# Nanobody variants against a muconolactone isomerase domain-containing protein

The target was a muconolactone isomerase domain-containing protein from Bacteroidota, possibly a single domain of it.

Target sequence: MNRIAVITTKYASNYPDVDFEALKQKEIPMVMKWKEEGIIENFFVRTDANGAMLFFKDMEMEQVANKIESLPFFPYLEKVEYIDLNKIF

Starting nanobody, numbered sequentially along the chain: EVQLLESGGGEVQPGGSLRLSCAASGFTFSLSSMSWYRQAPGKQREWVSTIFRAGNTRYAESVKGRFTISRDNAKNTLYLQMSSLRAEDTAVYYCAKLESFTIDFNFGPEQVDYWGQGTLVTVKP

Predicted complex (target, then binder):
């Protein structure tokens, strides 16, 4: 079964006028819904809060990209990477 | 085969407007992030603007508020509406298709998959 890892990078200091806490409160329910739907296997946030890693399962790259581009943080990212993976165990 | 064909360049007075078009073929346009870059004489190619597949846009600070990027997925066409043109906007403008798997939001030219041939925009002194 395939996996797609998404790695995001952001630096909130580049956007001092943006209320990132408010954006976080909008984003959390969206990602929690994806977990409830079973399409996300893992979700990690960097300890410095400058990014995240999401692992999608059983999805095509287009579907994953559309979901990531719908997130409130997306306009403020510095980098996004999509990595197609085979799960070994 | 991927093709990107720009048009709409020309000479214009300061304060004038131009609309650039880029006809795309050889790939699924609606699934690609697309950008405009420009290169002034004697300078390095620089990023101007990007439109993502879902319609989000980003602009270089030097053009923000004056340039508008847009796309028409039904026509496989990328646009750049330029207004309030200045002498420093004189350059060859390039249509670009970005790579699909990594998007660095500095939009360095190393992440471009395919370049168009360019169209010259000249803003008279």
């Amino acid at each position: 079964m395939n996996r797609i890892a998404v790695i995001t990078t952001k630096y909130a200091s580049n956007y001092p006028d943006v209320d990132f806490e408010a954006l976080k409160q909008k984003e959390i329910p969206m990602v929690m819904k994806w977990k409830e739907e079973g399409i996300i296997e893992n979700f990690f946030v960097r300890t410095d809060a400058n990014g995240a890693m999401l692992f999608f399962k059983d999805m095509e790259m287009e579907q994953v990209a559309n979901k990531i581009e719908s997130l409130p943080f997306f306009p403020y990212l510095e980098k996004v990477e999509y990595i197609d993976l085979n799960k070994i165990f | 085969e991927v093709q990107l064909l720009e048009s709409g360049g020309g000479e214009v007075q300061p304060g004038g407007s131009l609309r650039l078009s880029c006809a795309a073929s050889g790939f699924t346009f609606s699934l690609s992030s697309m950008s405009w870059y420009r290169q002034a004489p004697g300078k390095q190619r620089e990023w101007v603007s990007t439109i993502f597949r879902a319609g989000n846009t980003r602009y270089a600070e030097s053009v923000k508020g004056r340039f508008t990027i847009s796309r028409d997925n039904a026509k496989n066409t990328l646009y750049l509406q330029m207004s309030s043109l200045r002498a420093e906007d004189t350059a060859v403008y390039y249509c670009a298709k970005l790579e699909s798997f990594t998007i660095d939001f500095n939009f360095g030219p190393e992440q471009v998959d395919y370049w168009g041939q360019g169209t010259l925009v000249t803003v008279k002194p």

All structures were computed, and every effect on binding reflects a prediction model's assessment of the interface, not a measurement.

## Round 1: F52E

The CDR2 replacement F52E was predicted to bind more weakly than the start and was dropped. The binder's Phe52 had rested against target Glu69 and Phe74, whereas the variant could not be placed reliably. Glutamate probably lost that packing while bringing a negative charge close to Glu69.

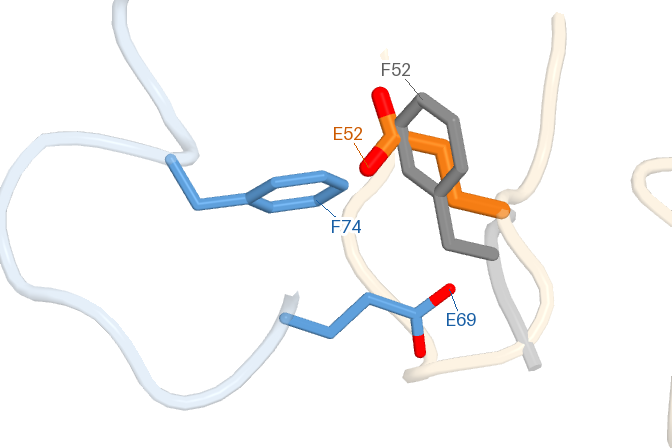
F52E, with the old side chain in gray, the new one in orange, and target Glu69 and Phe74 in blue. Each close-up shows one of several predicted models, with close polar atoms joined by dashes; the text counts only contacts that most of the models share.

## Round 2: I103W

I103W, in CDR3, was computed to be unfavorable and was not kept. Binder Ile103 had formed a backbone-to-backbone hydrogen bond with target Val80 and packed against it. With tryptophan, the binding geometry became uncertain, perhaps because the large ring did not fit so close to the target strand.

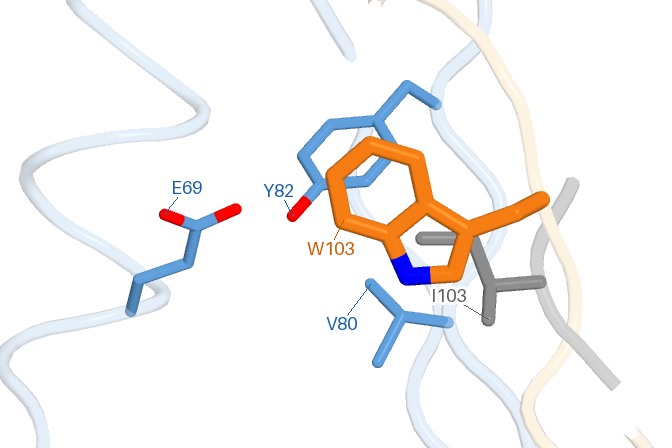
I103W with target Glu69, Val80 and Tyr82.

## Round 3: F101Y

The CDR3 variant F101Y was predicted to bind more tightly and became the working design. Like phenylalanine, Tyr101 lay against target Met61 and paired its backbone with that of target Tyr82. The replacement kept the ring and added a hydroxyl, but the unchanged contacts did not explain the gain.

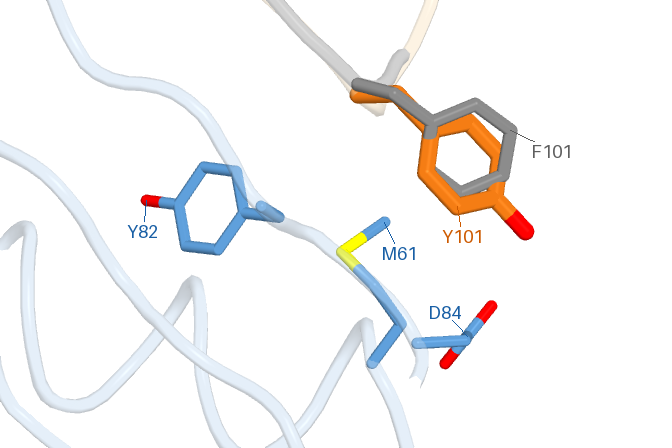
F101Y with target Met61, Tyr82 and Asp84.

## Round 4: S100D

S100D, in CDR3, was about level with the working design by the score, so serine stayed. Both serine and aspartate only grazed target Tyr82, which suggested that the added charge had little to interact with.

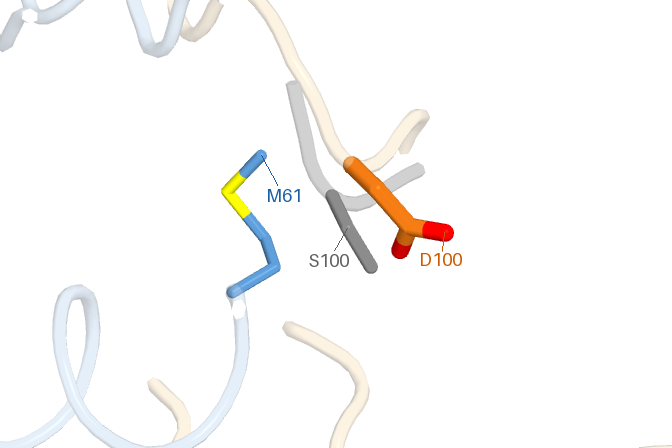
S100D beside target Met61.

## Round 5: F52K

F52K was expected to give a far weaker binder and was discarded. No dependable complex emerged once the ring lying on target Glu69 and Phe74 was gone. Lysine could in principle pair with Glu69, but both charges had now fared badly here, pointing to a need for nonpolar packing.

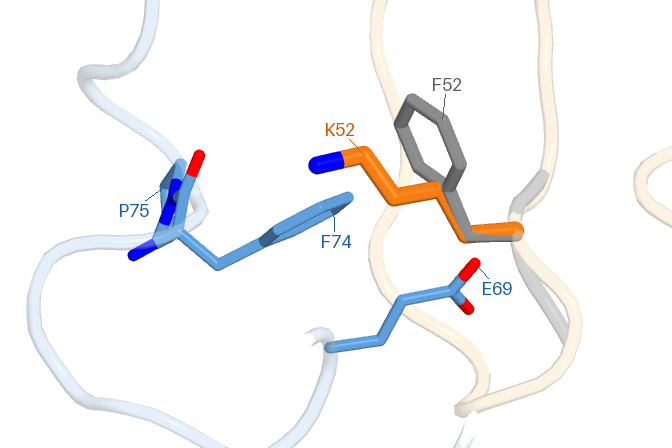
F52K laid onto the earlier design's pose, with target Glu69, Phe74 and Pro75.

## Round 6: R58I

The CDR2 replacement R58I was computed to be roughly neutral and was not adopted. Binder Arg58 had hydrogen-bonded to the backbone of target Pro75, while isoleucine made no consistent contact. That bond was apparently dispensable in this design.

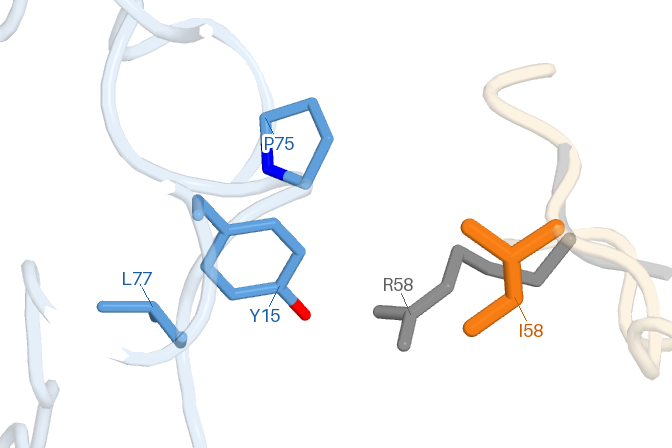
R58I with target Tyr15, Pro75 and Leu77.

## Round 7: S33Q, F52V and N56G

Together, S33Q in CDR1 and F52V and N56G in CDR2 were inferior by the score, and none was kept. Gln33 lost serine's faint contact with target Glu69, while Val52 still sat against target Glu69 and Phe74. Binder Asn56 had hydrogen-bonded to the Glu69 backbone and leaned on Phe74, but glycine merely brushed Glu69.

Elsewhere, binder Arg58 gained hydrogen bonds to the backbones of target Phe74 and Leu77, along with packing against Pro75. Binder Ile103 and Phe105 lost their packing against target Val80 and Lys79, respectively. Smaller side chains at 52 and 56 may have covered the target less well, though no single replacement could be blamed.

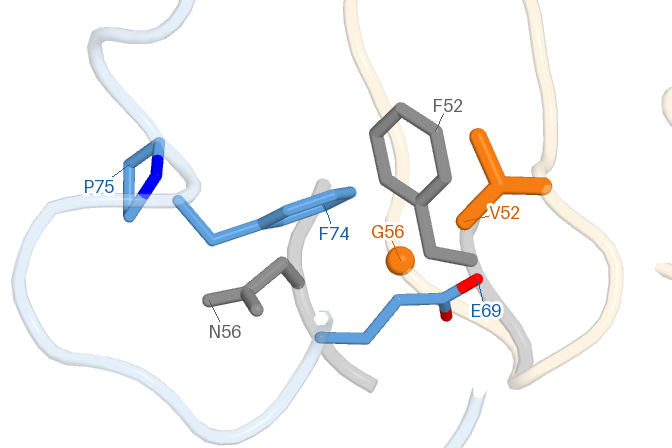
F52V and N56G with target Glu69, Phe74 and Pro75.

## Round 8: N56V

N56V was computed to be favorable and joined F101Y in the working design. Valine gave up asparagine's hydrogen bond to the backbone of target Glu69, kept the contact with target Phe74 and also reached Pro75. Covering these nonpolar rings with a branched hydrocarbon side chain was probably worth more than the lost bond.

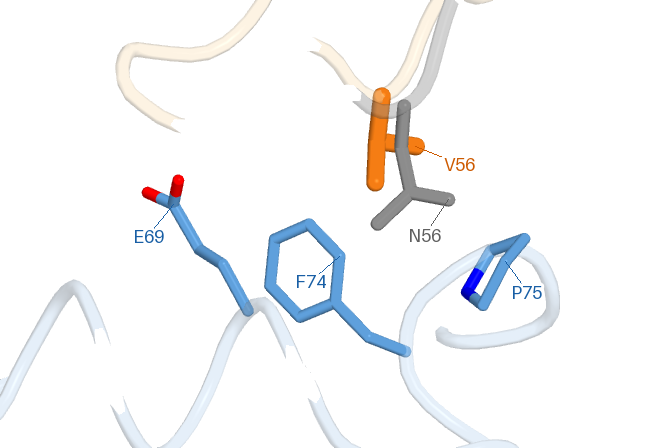
N56V with target Glu69, Phe74 and Pro75.

## Round 9: A54L

A54L, in CDR2, was predicted to bind about as tightly as the working design, which stayed unchanged. Alanine had packed against target Glu69 and hydrogen-bonded to it through its own backbone. Leucine contacted both Asn66 and Glu69 on the target helix but lacked that bond. Binder Arg58 also gained a hydrogen bond to the backbone of target Leu77, while binder Arg53 lost contact with target Ala65. The gains and losses may have cancelled.

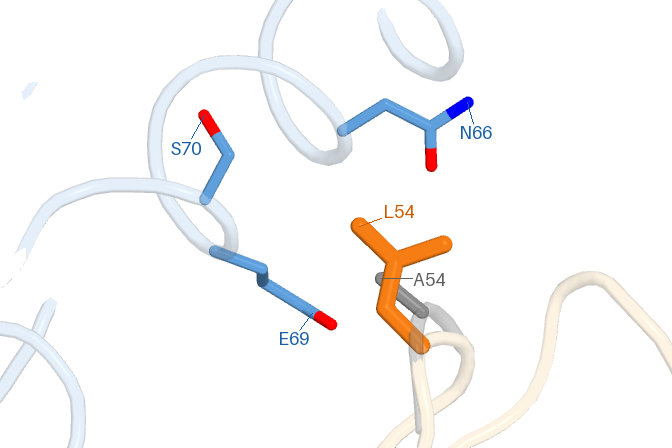
A54L with target Asn66, Glu69 and Ser70.

## Round 10: R58K

R58K was superior by the score and was carried forward. Lysine kept arginine's positive charge and its hydrogen bonds to target Tyr15 and the Pro75 backbone. The slimmer side chain may have fitted these target loops more easily, but the contacts showed no reason for the difference.

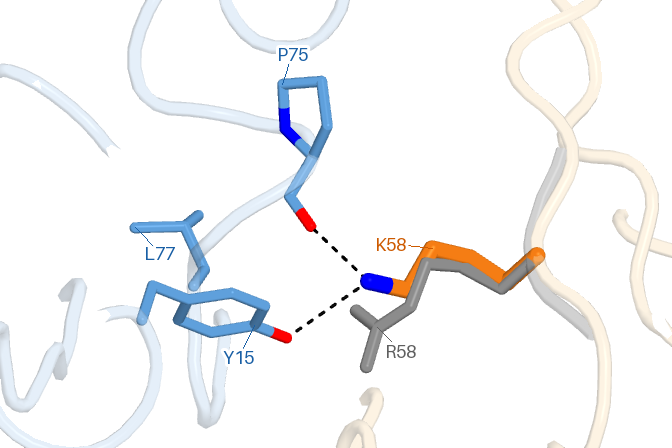
R58K with target Tyr15, Pro75 and Leu77.

## Round 11: F52I, R53K and S100N

The combination of F52I, R53K and S100N was predicted to bind far more weakly and was set aside. In the working design, Phe52 covered target Glu69 and Phe74, while Arg53 lay along target Ala65 and Glu69 and formed a salt bridge with the latter. Ser100 only skimmed target Met61 and Tyr82. The variant had no trustworthy placement. Disturbing the neighboring CDR2 contacts was a plausible cause, but the effects could not be separated.

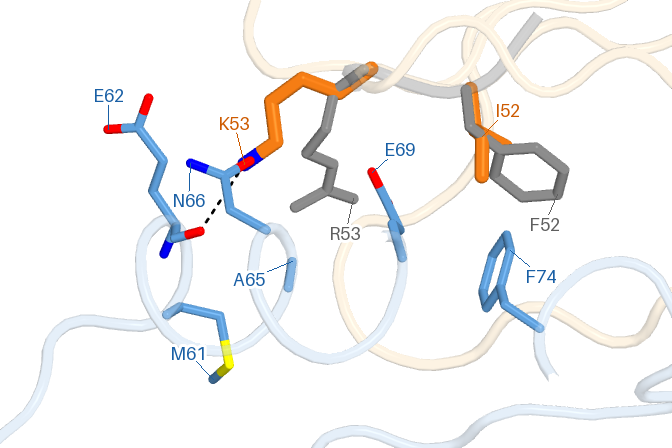
R53K and F52I with target residues including Ala65, Glu69 and Phe74.

## Round 12: F105L

F105L, in CDR3, was computed to be highly unfavorable, so phenylalanine stayed. Binder Phe105 had nestled among target Phe74, Leu77, Glu78 and Lys79, with its backbone hydrogen-bonded to that of Glu78. With leucine, the model could not settle on a binding mode. Being hydrophobic was apparently not enough at a site that seemed to need the reach and flat face of the ring.

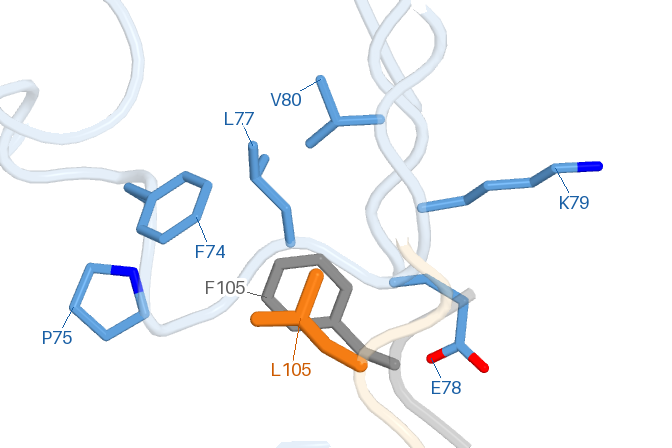
F105L with target residues including Phe74, Leu77, Glu78 and Lys79.

## Round 13: K58F, S100I and F105L

The variant with K58F, S100I and F105L was far inferior by the score and was dropped. It could not be positioned with any certainty. Phenylalanine at 58 had no side-chain donor for lysine's hydrogen bonds to target Tyr15 and Pro75, while binder Ser100 had made only marginal contact. F105L had caused a large predicted loss by itself and could account for this one, leaving the other two effects unknown.

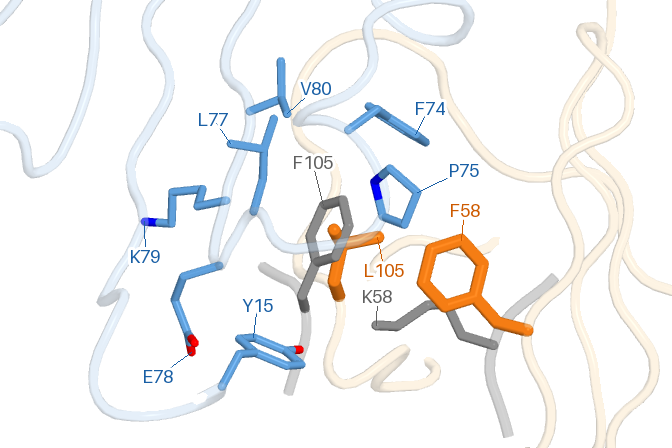
F105L and K58F with target residues including Tyr15, Phe74, Pro75 and Leu77.

## Round 14: Y101R

Y101R was expected to be an equally strong binder, more or less, and tyrosine was retained. In the working design at this stage, Tyr101 packed against target Tyr82, paired with its backbone and hydrogen-bonded to target Asp84. Arginine preserved the Tyr82 contacts, reached target Met61 and formed a salt bridge with Asp84. Its long stem and polar tip seemed to stand in for the ring and hydroxyl.

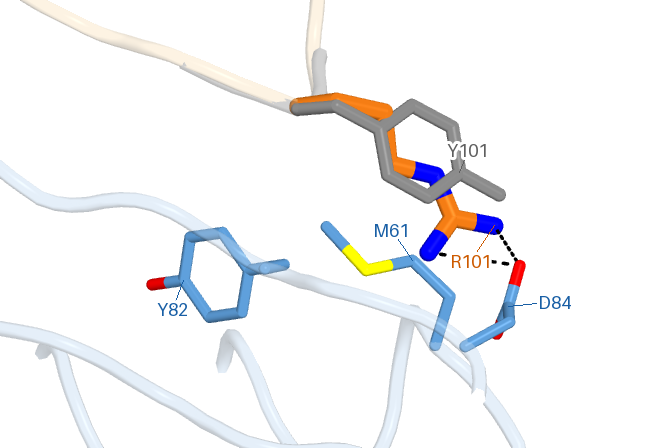
Y101R with target Met61, Tyr82 and Asp84.

## Round 15: S100D

S100D, now in a design carrying Val56 and Lys58, was again computed to be about neutral and was left out. Either side chain made only glancing contact with target Met61 and Tyr82, consistent with a position at the rim of the interface.

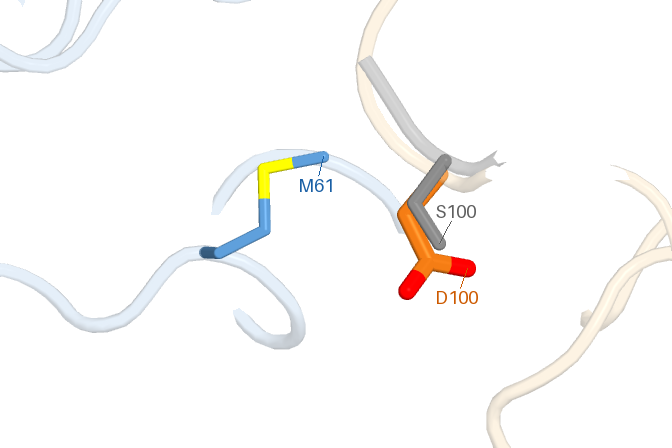
S100D near target Met61.

## Round 16: F52Y

F52Y was predicted to bind much more weakly and was rejected. Although tyrosine retained the ring that had met target Glu69 and Phe74, no convincing complex was obtained. The added hydroxyl may have lacked either room or a hydrogen-bonding partner, in contrast to the same replacement at binder position 101.

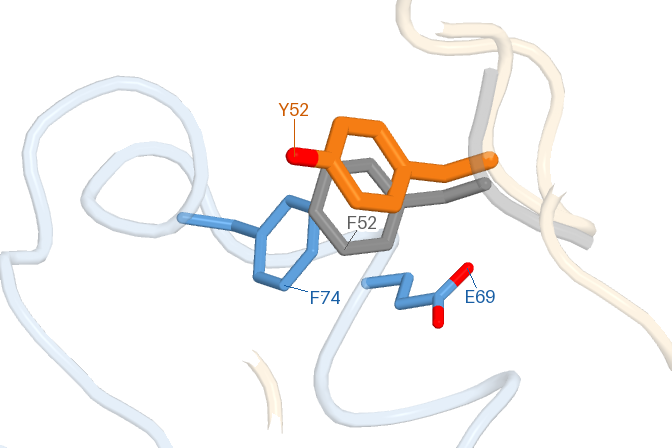
F52Y with target Glu69 and Phe74.

## Round 17: S100M

S100M was inferior by the score and was not kept. Where serine had hardly reached the target, methionine lay against target Met61 and Glu62, but binder Tyr101 lost its hydrogen bond to target Asp84. The larger side chain may have gained its contacts at the cost of unsettling the adjacent part of CDR3.

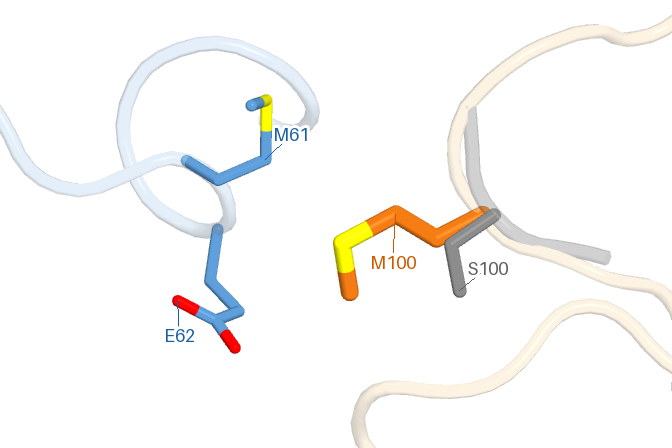
S100M with target Met61 and Glu62.

## Round 18: Y101F

The reversion Y101F was expected to give a weaker binder, so tyrosine remained. Phenylalanine kept the backbone pairing with target Tyr82, but rested on target Met61 instead of Tyr82 and lost the hydrogen bond to Asp84. This agreed with round 3 in favoring the hydroxyl. The Asp84 bond was probably not the whole reason, since tyrosine had been preferred there without it.

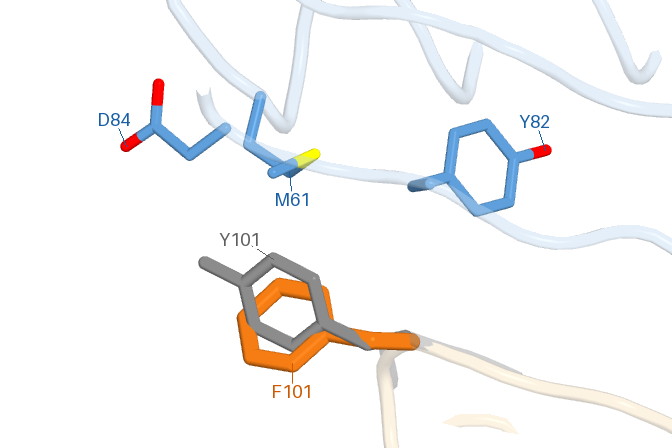
Y101F with target Met61, Tyr82 and Asp84.

## Round 19: L31S, S33V and A54L

With L31S and S33V in CDR1 and A54L in CDR2, the nanobody was predicted to bind far more tightly, and all three were kept. Ser31 maintained leucine's contact with target Glu62 and added a hydrogen bond, a natural match of hydroxyl and carboxylate. Val33 lightly touched target Glu69, where serine had made no lasting contact. Leu54 spread across target Asn66, Glu69 and Ser70, this time retaining its backbone hydrogen bond to Glu69.

The gain came although binder Tyr101 lost its bond to target Asp84 and binder Ile103 lost its packing against target Val80. A54L alone had been neutral in an earlier design, so the benefit could be assigned only to the set.

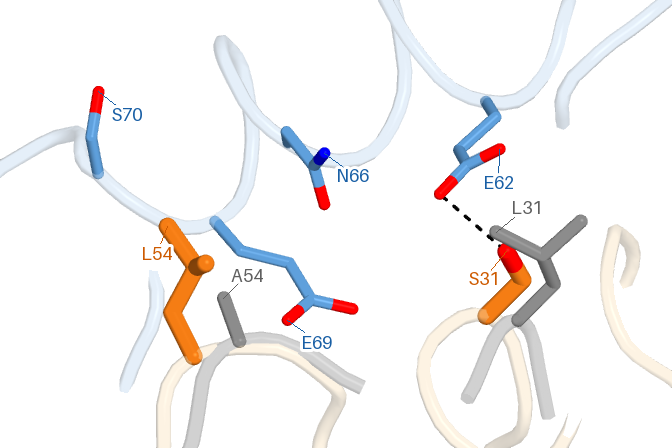
A54L and L31S with target Glu62, Asn66, Glu69 and Ser70.

## Final design: L31S, S33V, A54L, N56V, R58K and F101Y

The round 19 design was the best overall and was expected to be a far stronger binder than the start.

Final sequence: EVQLLESGGGEVQPGGSLRLSCAASGFTFSSSVMSWYRQAPGKQREWVSTIFRLGVTKYAESVKGRFTISRDNAKNTLYLQMSSLRAEDTAVYYCAKLESYTIDFNFGPEQVDYWGQGTLVTVKP

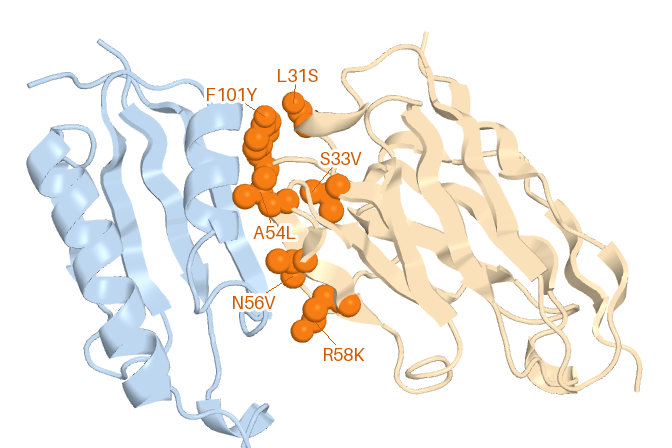
The whole final complex, with the target in pale blue, the binder in pale orange and the side chains that differ from the start as orange spheres.

## What the target wants from a binder

The predictions favored a CDR3 running along the target's strand, with the backbones of binder residues 101, 103 and 105 bonded to target Tyr82, Val80 and Glu78, respectively. They preferred phenylalanine to leucine at 105 and isoleucine to tryptophan at 103. Position 101 did best with a large, polar-tipped side chain, either tyrosine or arginine.

On the target's helix and following loop, they favored binder Phe52 against Glu69 and Phe74, Arg53 paired with Glu69, nonpolar Val56 over Phe74 and Pro75, and Lys58 bonded to Tyr15 and the Pro75 backbone. Small, polar Ser31 and nonpolar Val33 and Leu54 in the binder were favored as a group.

The predictions argued against replacing binder Phe52, even with tyrosine, and against shrinking Phe105 or adding a bulky ring at 103. Peripheral position 100 tolerated serine or aspartate, but methionine was computed to be unfavorable despite touching more of the target.